Interface edits in a minibinder against ESAT-6

The target is the type VII secretion system (Wss) protein ESAT-6 from Micrococcaceae.

Target sequence: MTDAPKINATMADLDAAAHAGPFRQALTGGKRITFPDPGEMEWTKAEEFLNDLIKASTQEMVKKWLSEEDFKKLMDAKLNLYQINELGRRIMAHYEAIFGPQEKGTGSTGS

Starting binder sequence: SEEEEVDRKFARFAARVIRRLIRRGSSDEEIHEIAAKLLLFFPNEEGARMLLEELIREFGEEAARRFIREMRRYARRNGNPALARVLEELA

This is the structural model for those sequences.
Amino acid sequence: MTDAPKINATMADLDAAAHAGPFRQALTGGKRITFPDPGEMEWTKAEEFLNDLIKASTQEMVKKWLSEEDFKKLMDAKLNLYQINELGRRIMAHYEAIFGPQEKGTGSTGS
Amino acid sequence: SEEEEVDRKFARFAARVIRRLIRRGSSDEEIHEIAAKLLLFFPNEEGARMLLEELIREFGEEAARRFIREMRRYARRNGNPALARVLEELA
């Protein structure tokens, strides 16, 4: 006789939530940098990531959320002001769905 | 185009961030400061117009236009004529 309590949801149910995925940016010389997927972070770290996005500071995002190796690649690329601003825009655009209504499945009905 | 899609997604990000700051009770000063930073990423009037459209979607037209007027005052007070000019085109 099993006495286990009813399980209301599984890890697969938690995994079904929409998420942004990592953001990958190509640089010159075949190099690339990757910003992490906050959906795969432990939740307290993900909250920190989201709060840093809210600050709208590309400099903080690159200093804090790239690996040391990727940060070096970015600094070595010596992007000009227009390029770094465009990178910041694309990072923020990539993660925008995280701040929207909670929806199941692909794409929102409003898209 | 893909550039227009990035612009629209960024405008949506900006509007959603502003909504979140308001909902969590952030001070007007913090909200205006962050919104001003976000507006610096719009290279032209078309991008700023996209932001207004997304603010209307999040807040309704009256509140969105009021927020733009508040941001215009903020820009003038903080000596940011480029930002103030972009905001005048929207109001």
């Amino acid at each position: 006789m099993t006495d286990a309590p009813k399980i209301n949801a599984t890890m697969a149910d938690l995994d079904a939530a929409a998420h942004a995925g990592p953001f990958r940016q190509a640089l010159t010389g075949g190099k690339r940098i990757t910003f992490p997927d906050p959906g795969e972070m432990e939740w307290t770290k993900a909250e920190e990531f989201l709060n840093d996005l809210i600050k709208a500071s590309t400099q903080e995002m690159v200093k804090k959320w790239l690996s040391e190796e990727d940060f070096k690649k970015l600094m070595d690329a010596k992007l000009n002001l227009y390029q770094i601003n465009e990178l910041g825009r694309r990072i923020m655009a990539h993660y925008e769905a995280i701040f929207g209504p909670q929806e199941k499945g692909t794409g929102s009905t409003g898209s | 185009s893909e550039e227009e899609e990035v612009d629209r997604k960024f405008a949506r990000f900006a509007a959603r961030v502003i909504r979140r700051l308001i909902r969590r009770g952030s001070s007007d000063e913090e909200i205006h400061e962050i919104a001003a930073k976000l507006l610096l990423f719009f290279p032209n009037e078309e991008g700023a117009r996209m932001l207004l459209e997304e603010l209307i979607r999040e807040f309704g037209e009256e509140a969105a236009r009021r927020f733009i007027r508040e941001m215009r005052r903020y820009a003038r007070r903080n000596g940011n004529p480029a930002l103030a000019r972009v905001l005048e085109e929207l109001a």

All structures and binding effects described here come from computation rather than experiment.

Step 1. The binder edit F10Y is computed to be unfavorable. Both rings, on helix 1, rest against target R89 and M92, and binder V17 gains contact with target F99. The added hydroxyl finds no hydrogen-bond partner on the target, but the contacts do not clearly explain the loss. The starting design remains the parent, the best design so far.

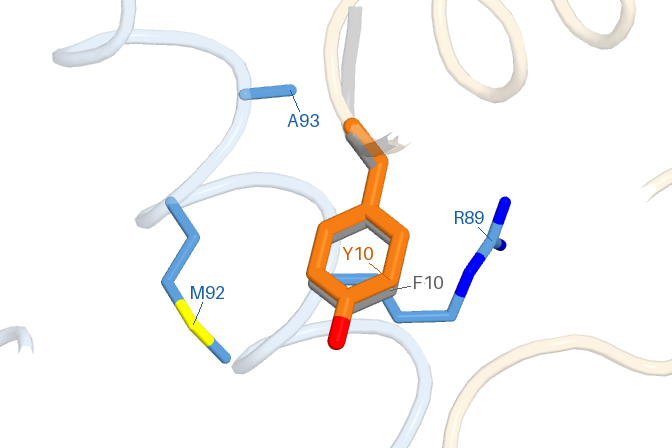
F10Y beside target R89, M92 and A93, with the old side chain in gray, the new one in orange and target residues in blue. These views use one predicted model apiece and draw its polar contacts as dashes; some don't hold up in repeat predictions, and the text doesn't count them.

Step 2. With V17A+L38F+F41L+P81E, predicted affinity increases. On binder helix 2, residue 38 trades target A56 for M92, while residue 41 gives up target G88 and M92, keeps N85 and R89, and hydrogen-bonds to R89 through its backbone. The new ring may take over covering the hydrophobic methionine. Binder A17 retains target I54, and position 81, on helix 5, has no lasting target contact. No edit is isolated, and all four enter the parent.

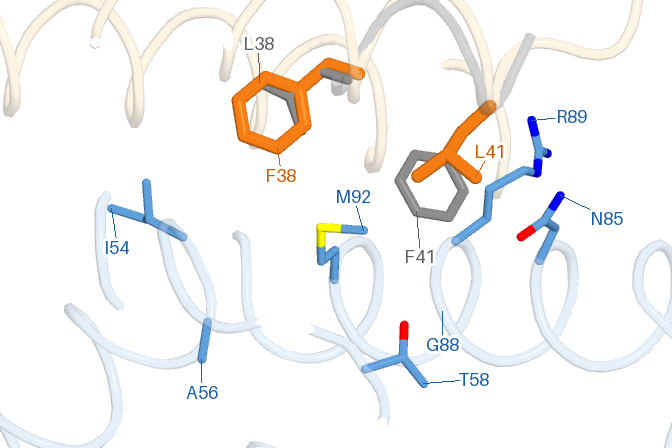
F41L and L38F near target A56, N85, R89 and M92.

Step 3. K37R is expected to enhance affinity. The lysine on binder helix 2 only grazes target K55, whereas arginine hydrogen-bonds to that residue's backbone. Its longer reach and additional donors probably give it access to the carbonyl, even though both side chains are positive. This variant becomes the parent.

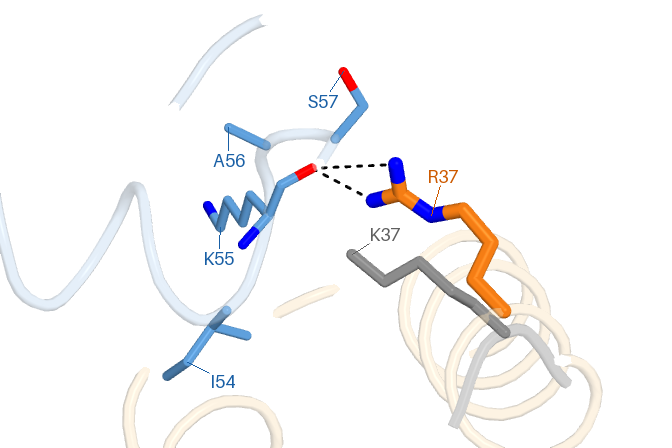
K37R beside target I54, K55, A56 and S57.

Step 4. The predicted effect of K9V+F10W+R12N+F13M is strongly negative. On the parent's helix 1, K9 meets target A93, F10 meets target R89 and M92, and R12 meets target E96. Binder F13 nestles among target L53, I54, M92, E96 and F99. The variant cannot be placed reliably, so its contacts are unknown. Removing one central ring while enlarging its neighbor may spoil the fit. The parent is kept.

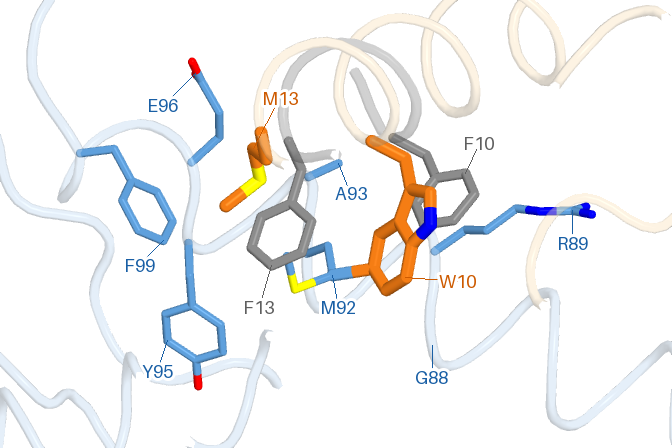
F13M and F10W with target R89, M92, E96 and F99.

Step 5. F10E+R16Y+R20W+E30Q is computed to be highly unfavorable. In the parent, binder R16, R20 and E30 form salt bridges with target E96, E47 and K55, respectively. The edits remove all three binder charges and put a carboxylate where F10 covers target M92. No dependable complex emerges, plausibly because both charge pairing and hydrophobic cover suffer. None of these edits is retained.

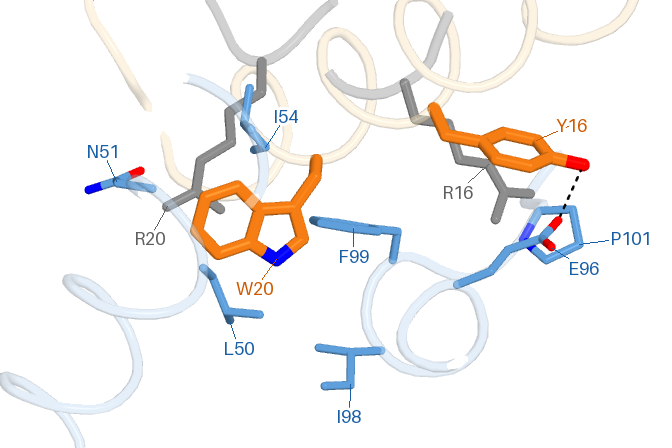
R16Y and R20W near target N51, I54, E96 and F99.

Step 6. For F10Y+F42P, the predicted effect is positive. Binder Y10 preserves the contacts with target R89 and M92. In the loop after helix 2, P42 lies against target R89, where F42 had no persistent partner. Binder R16 also gains a hydrogen bond to the target F99 backbone, and binder R20 reaches target L50. Proline may settle the loop, but since the parent has changed since step 1, the tyrosine's contribution may have changed too. Both edits are carried forward.

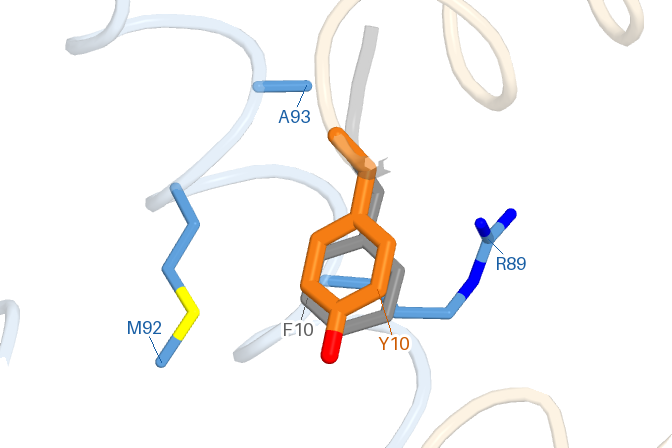
F10Y with target R89, M92 and A93.

Step 7. I34V leaves predicted affinity essentially unchanged. Isoleucine on binder helix 2 leans on target K55, while the shorter valine only brushes target I54. Elsewhere, binder F38 reaches target I54, and binder E3 pairs with target R90 but approaches the like-charged E86. These shifts may offset one another. The parent keeps I34.

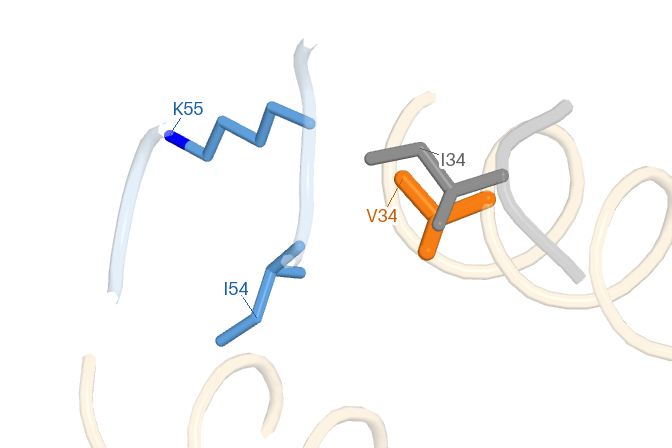
I34V beside target I54 and K55.

Step 8. Predicted affinity decreases sharply with D7E+R12H+R16V+R20N. On the parent's helix 1, D7 pairs with target R89, R12 and R16 engage target E96, and R20 lies across target L50 and F99 while hydrogen-bonding to N51. The variant's position on the target is uncertain. Shorter residues probably cannot match arginine's combination of a long nonpolar stem and a charged tip. The parent stands.

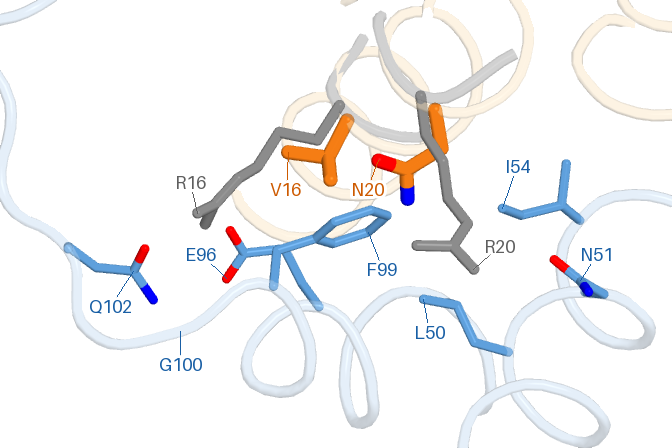
R16V and R20N near target L50, N51, E96 and F99, with the variant overlaid on the parent's pose.

Step 9. F13Y+R19W+R20L+P42K is expected to reduce affinity greatly. No trustworthy binding arrangement is found, so any explanation rests on the parent. Binder Y13 would bring a hydroxyl into a largely hydrophobic site, L20 lacks a side-chain donor for target N51, and K42 would put positive charge near target R89. Binder R19 has no stable target contact to lose. The edits are discarded.

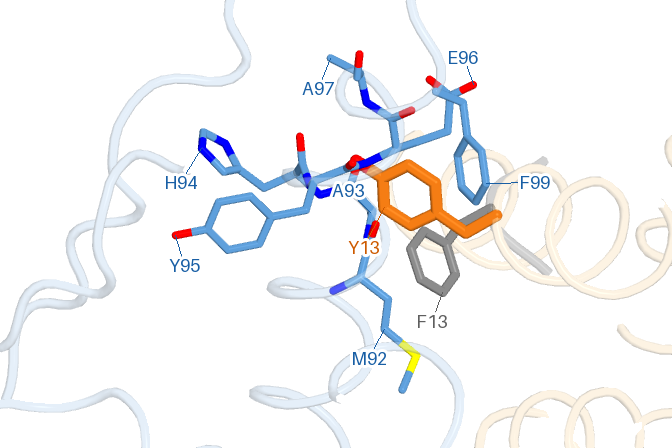
F13Y among target M92, Y95, E96 and F99, with the variant superimposed on the parent's pose.

Step 10. F13V+F38Y+R57H+A63L is computed to be strongly unfavorable. Binder V13 still meets target M92, E96 and F99 but no longer reaches L53 or I54, suggesting an underfilled pocket. Binder Y38 keeps target M92 and adds a hydrogen bond to the target I54 backbone. However, binder R16 loses its salt bridge to target E96, and binder R20 loses target L50 and N51. Positions 57 and 63, on binder helices 3 and 4, remain outside the interface. The parent is unchanged.

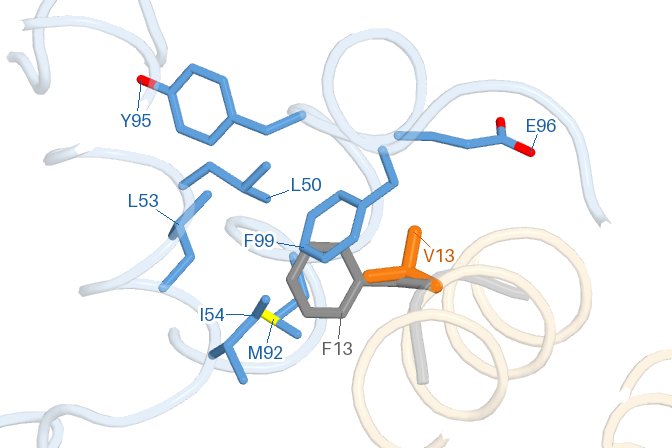
F13V among target L53, I54, M92, E96 and F99.

Step 11. With F13I+P42Q, predicted affinity decreases steeply. The edits replace the binder ring that spans target L53, I54, M92 and F99, along with the proline against target R89. The new contacts cannot be assigned with confidence. Isoleucine is hydrophobic, but its branched shape may substitute poorly for a flat ring. Neither edit is kept.

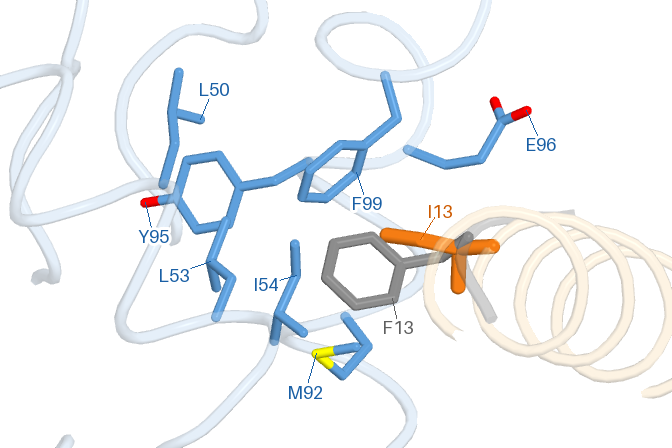
F13I with target L50, L53, I54, M92 and F99.

Step 12. A17Q+L21V has a large negative predicted effect. In the parent, A17 and L21 sit one turn apart on helix 1, and both touch target I54. The variant has no well-defined bound orientation. Glutamine may be too large and polar for this close contact, while valine shortens the reach and is less suited to a helix. The parent is retained.

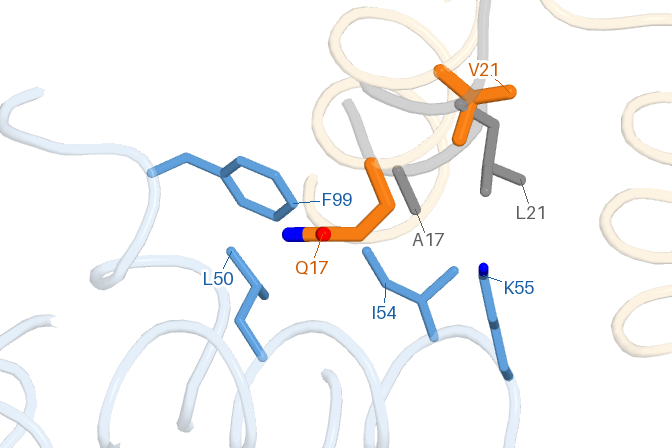
A17Q and L21V near target L50, I54, K55 and F99, with the variant overlaid on the parent's pose.

Step 13. F13I+A63K is expected to reduce affinity severely. The complex is again too uncertain to interpret. Binder A63 makes no steady contact in the parent, which points toward the loss of the F13 ring from the target's hydrophobic pocket, as in step 11. An effect of K63 on the binder's fold cannot be excluded. Both edits are dropped.

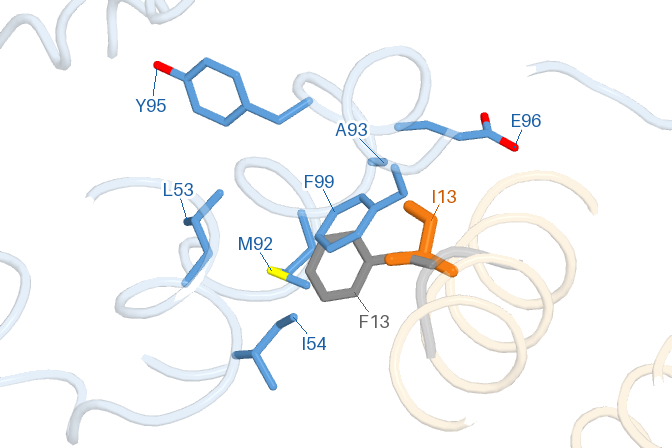
F13I beside target L53, I54, M92, Y95 and F99.

Step 14. The predicted effect of E3D+F13L+R16K+R20S is strongly negative. Binder E3 only skims target R90 in the parent, so the other edits are likelier causes, although the variant cannot be positioned reliably. Leucine keeps hydrophobicity without the ring, lysine keeps charge with fewer donors for target E96 and the F99 backbone, and serine is probably too short to cover target L50 and F99. The parent stays.

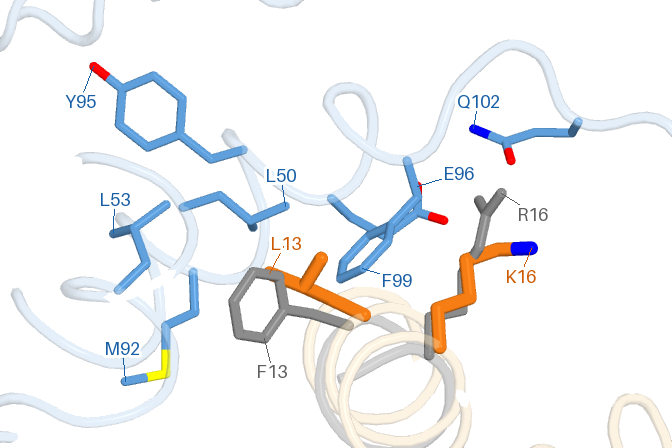
F13L and R16K near target L53, M92, E96 and F99, with the variant superimposed on the parent's pose.

Step 15. R12K+R16P+L21A+F59T is computed to be very unfavorable. No credible bound structure results. Proline removes the binder side chain that engages target E96 and F99 and probably distorts helix 1, while A21 offers less surface to target I54. Binder F59, on helix 3, lacks a regular target contact but might support the fold. The variant is set aside.

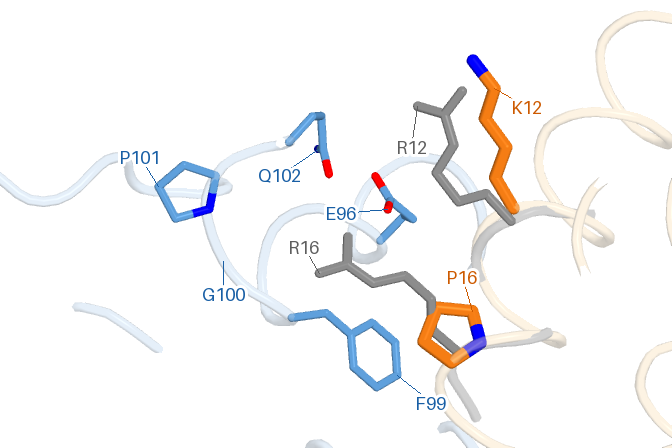
R16P and R12K near target E96, F99 and G100, with the variant overlaid on the parent's pose.

Step 16. L21M is computed to be about neutral. Methionine on binder helix 1 maintains leucine's contact with target I54 and extends to K55. The position appears to accept another long hydrophobic side chain, with no evident benefit from the added contact. The parent keeps L21.

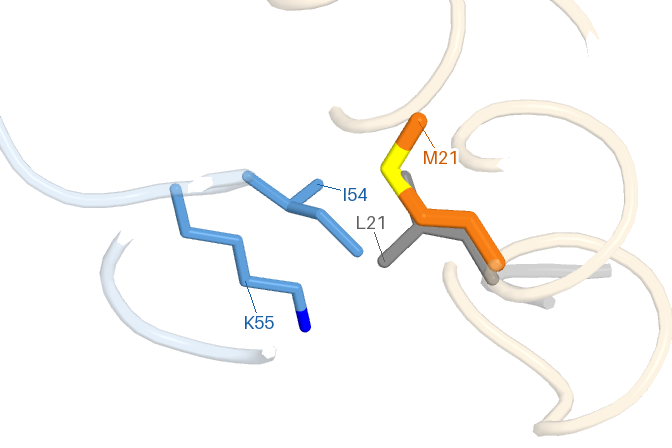
L21M beside target I54 and K55.

Step 17. With E30D+R37E, predicted affinity decreases. On the parent's helix 2, E30 forms a salt bridge with target K55 and R37 hydrogen-bonds to its backbone. Neither replacement holds a target contact: aspartate is probably too short, and glutamate cannot donate to a carbonyl. Binder R16 and R20 also lose their hydrogen bonds to target F99 and N51. The edits are not adopted.

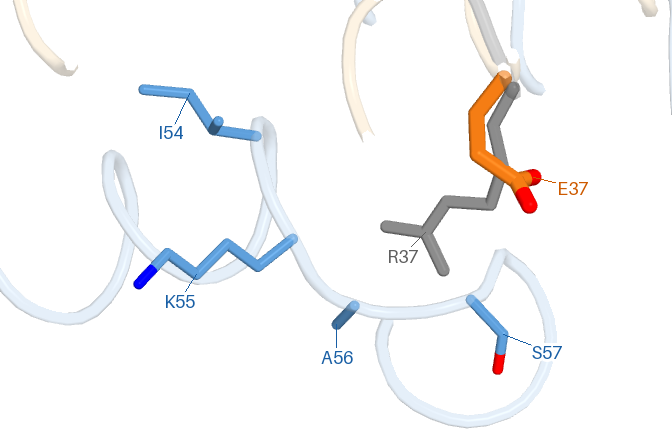
R37E beside target I54, K55, A56 and S57.

The best design overall is the parent from step 6, carrying F10Y+V17A+K37R+L38F+F41L+F42P+P81E. Its predicted binding is far better than that of the starting design, and its interface is modelled with confidence.

Final binder sequence: SEEEEVDRKYARFAARAIRRLIRRGSSDEEIHEIAARFLLLPPNEEGARMLLEELIREFGEEAARRFIREMRRYARRNGNEALARVLEELA

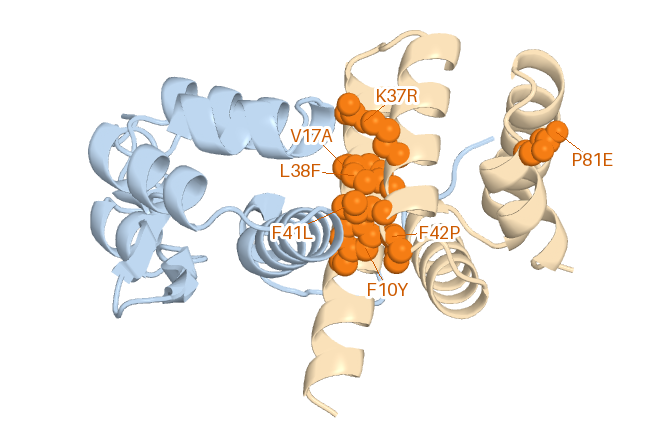
The whole final complex, with the target in pale blue, the binder in pale orange and side chains that differ from the start as orange spheres.

Against this target, the predictions favor phenylalanine at binder position 13, seated among target L53, I54, M92 and F99. They also favor arginines at 16 and 20, which lie along target F99 while making polar contacts with target E96 and N51. Every variant that replaces one of these three is predicted to bind far worse, although each carries other edits too.

On one flank, the favored binder meets target I54 with a small residue at 17 and leucine or methionine at 21, and accepts isoleucine or valine at 34. It engages target K55 with glutamate at 30 and arginine at 37, the latter being the only predicted gain traced to a single edit. On the other flank, binder D7, L41 and P42 surround target R89, and aromatic rings at 10 and 38 cover target M92.

The predictions argue against shrinking or hydroxylating binder residue 13, shortening or neutralizing the interface arginines, putting proline within helix 1, pairing a bulky polar residue at 17 with a shorter one at 21, and combining a shorter acid at 30 with an acid at 37.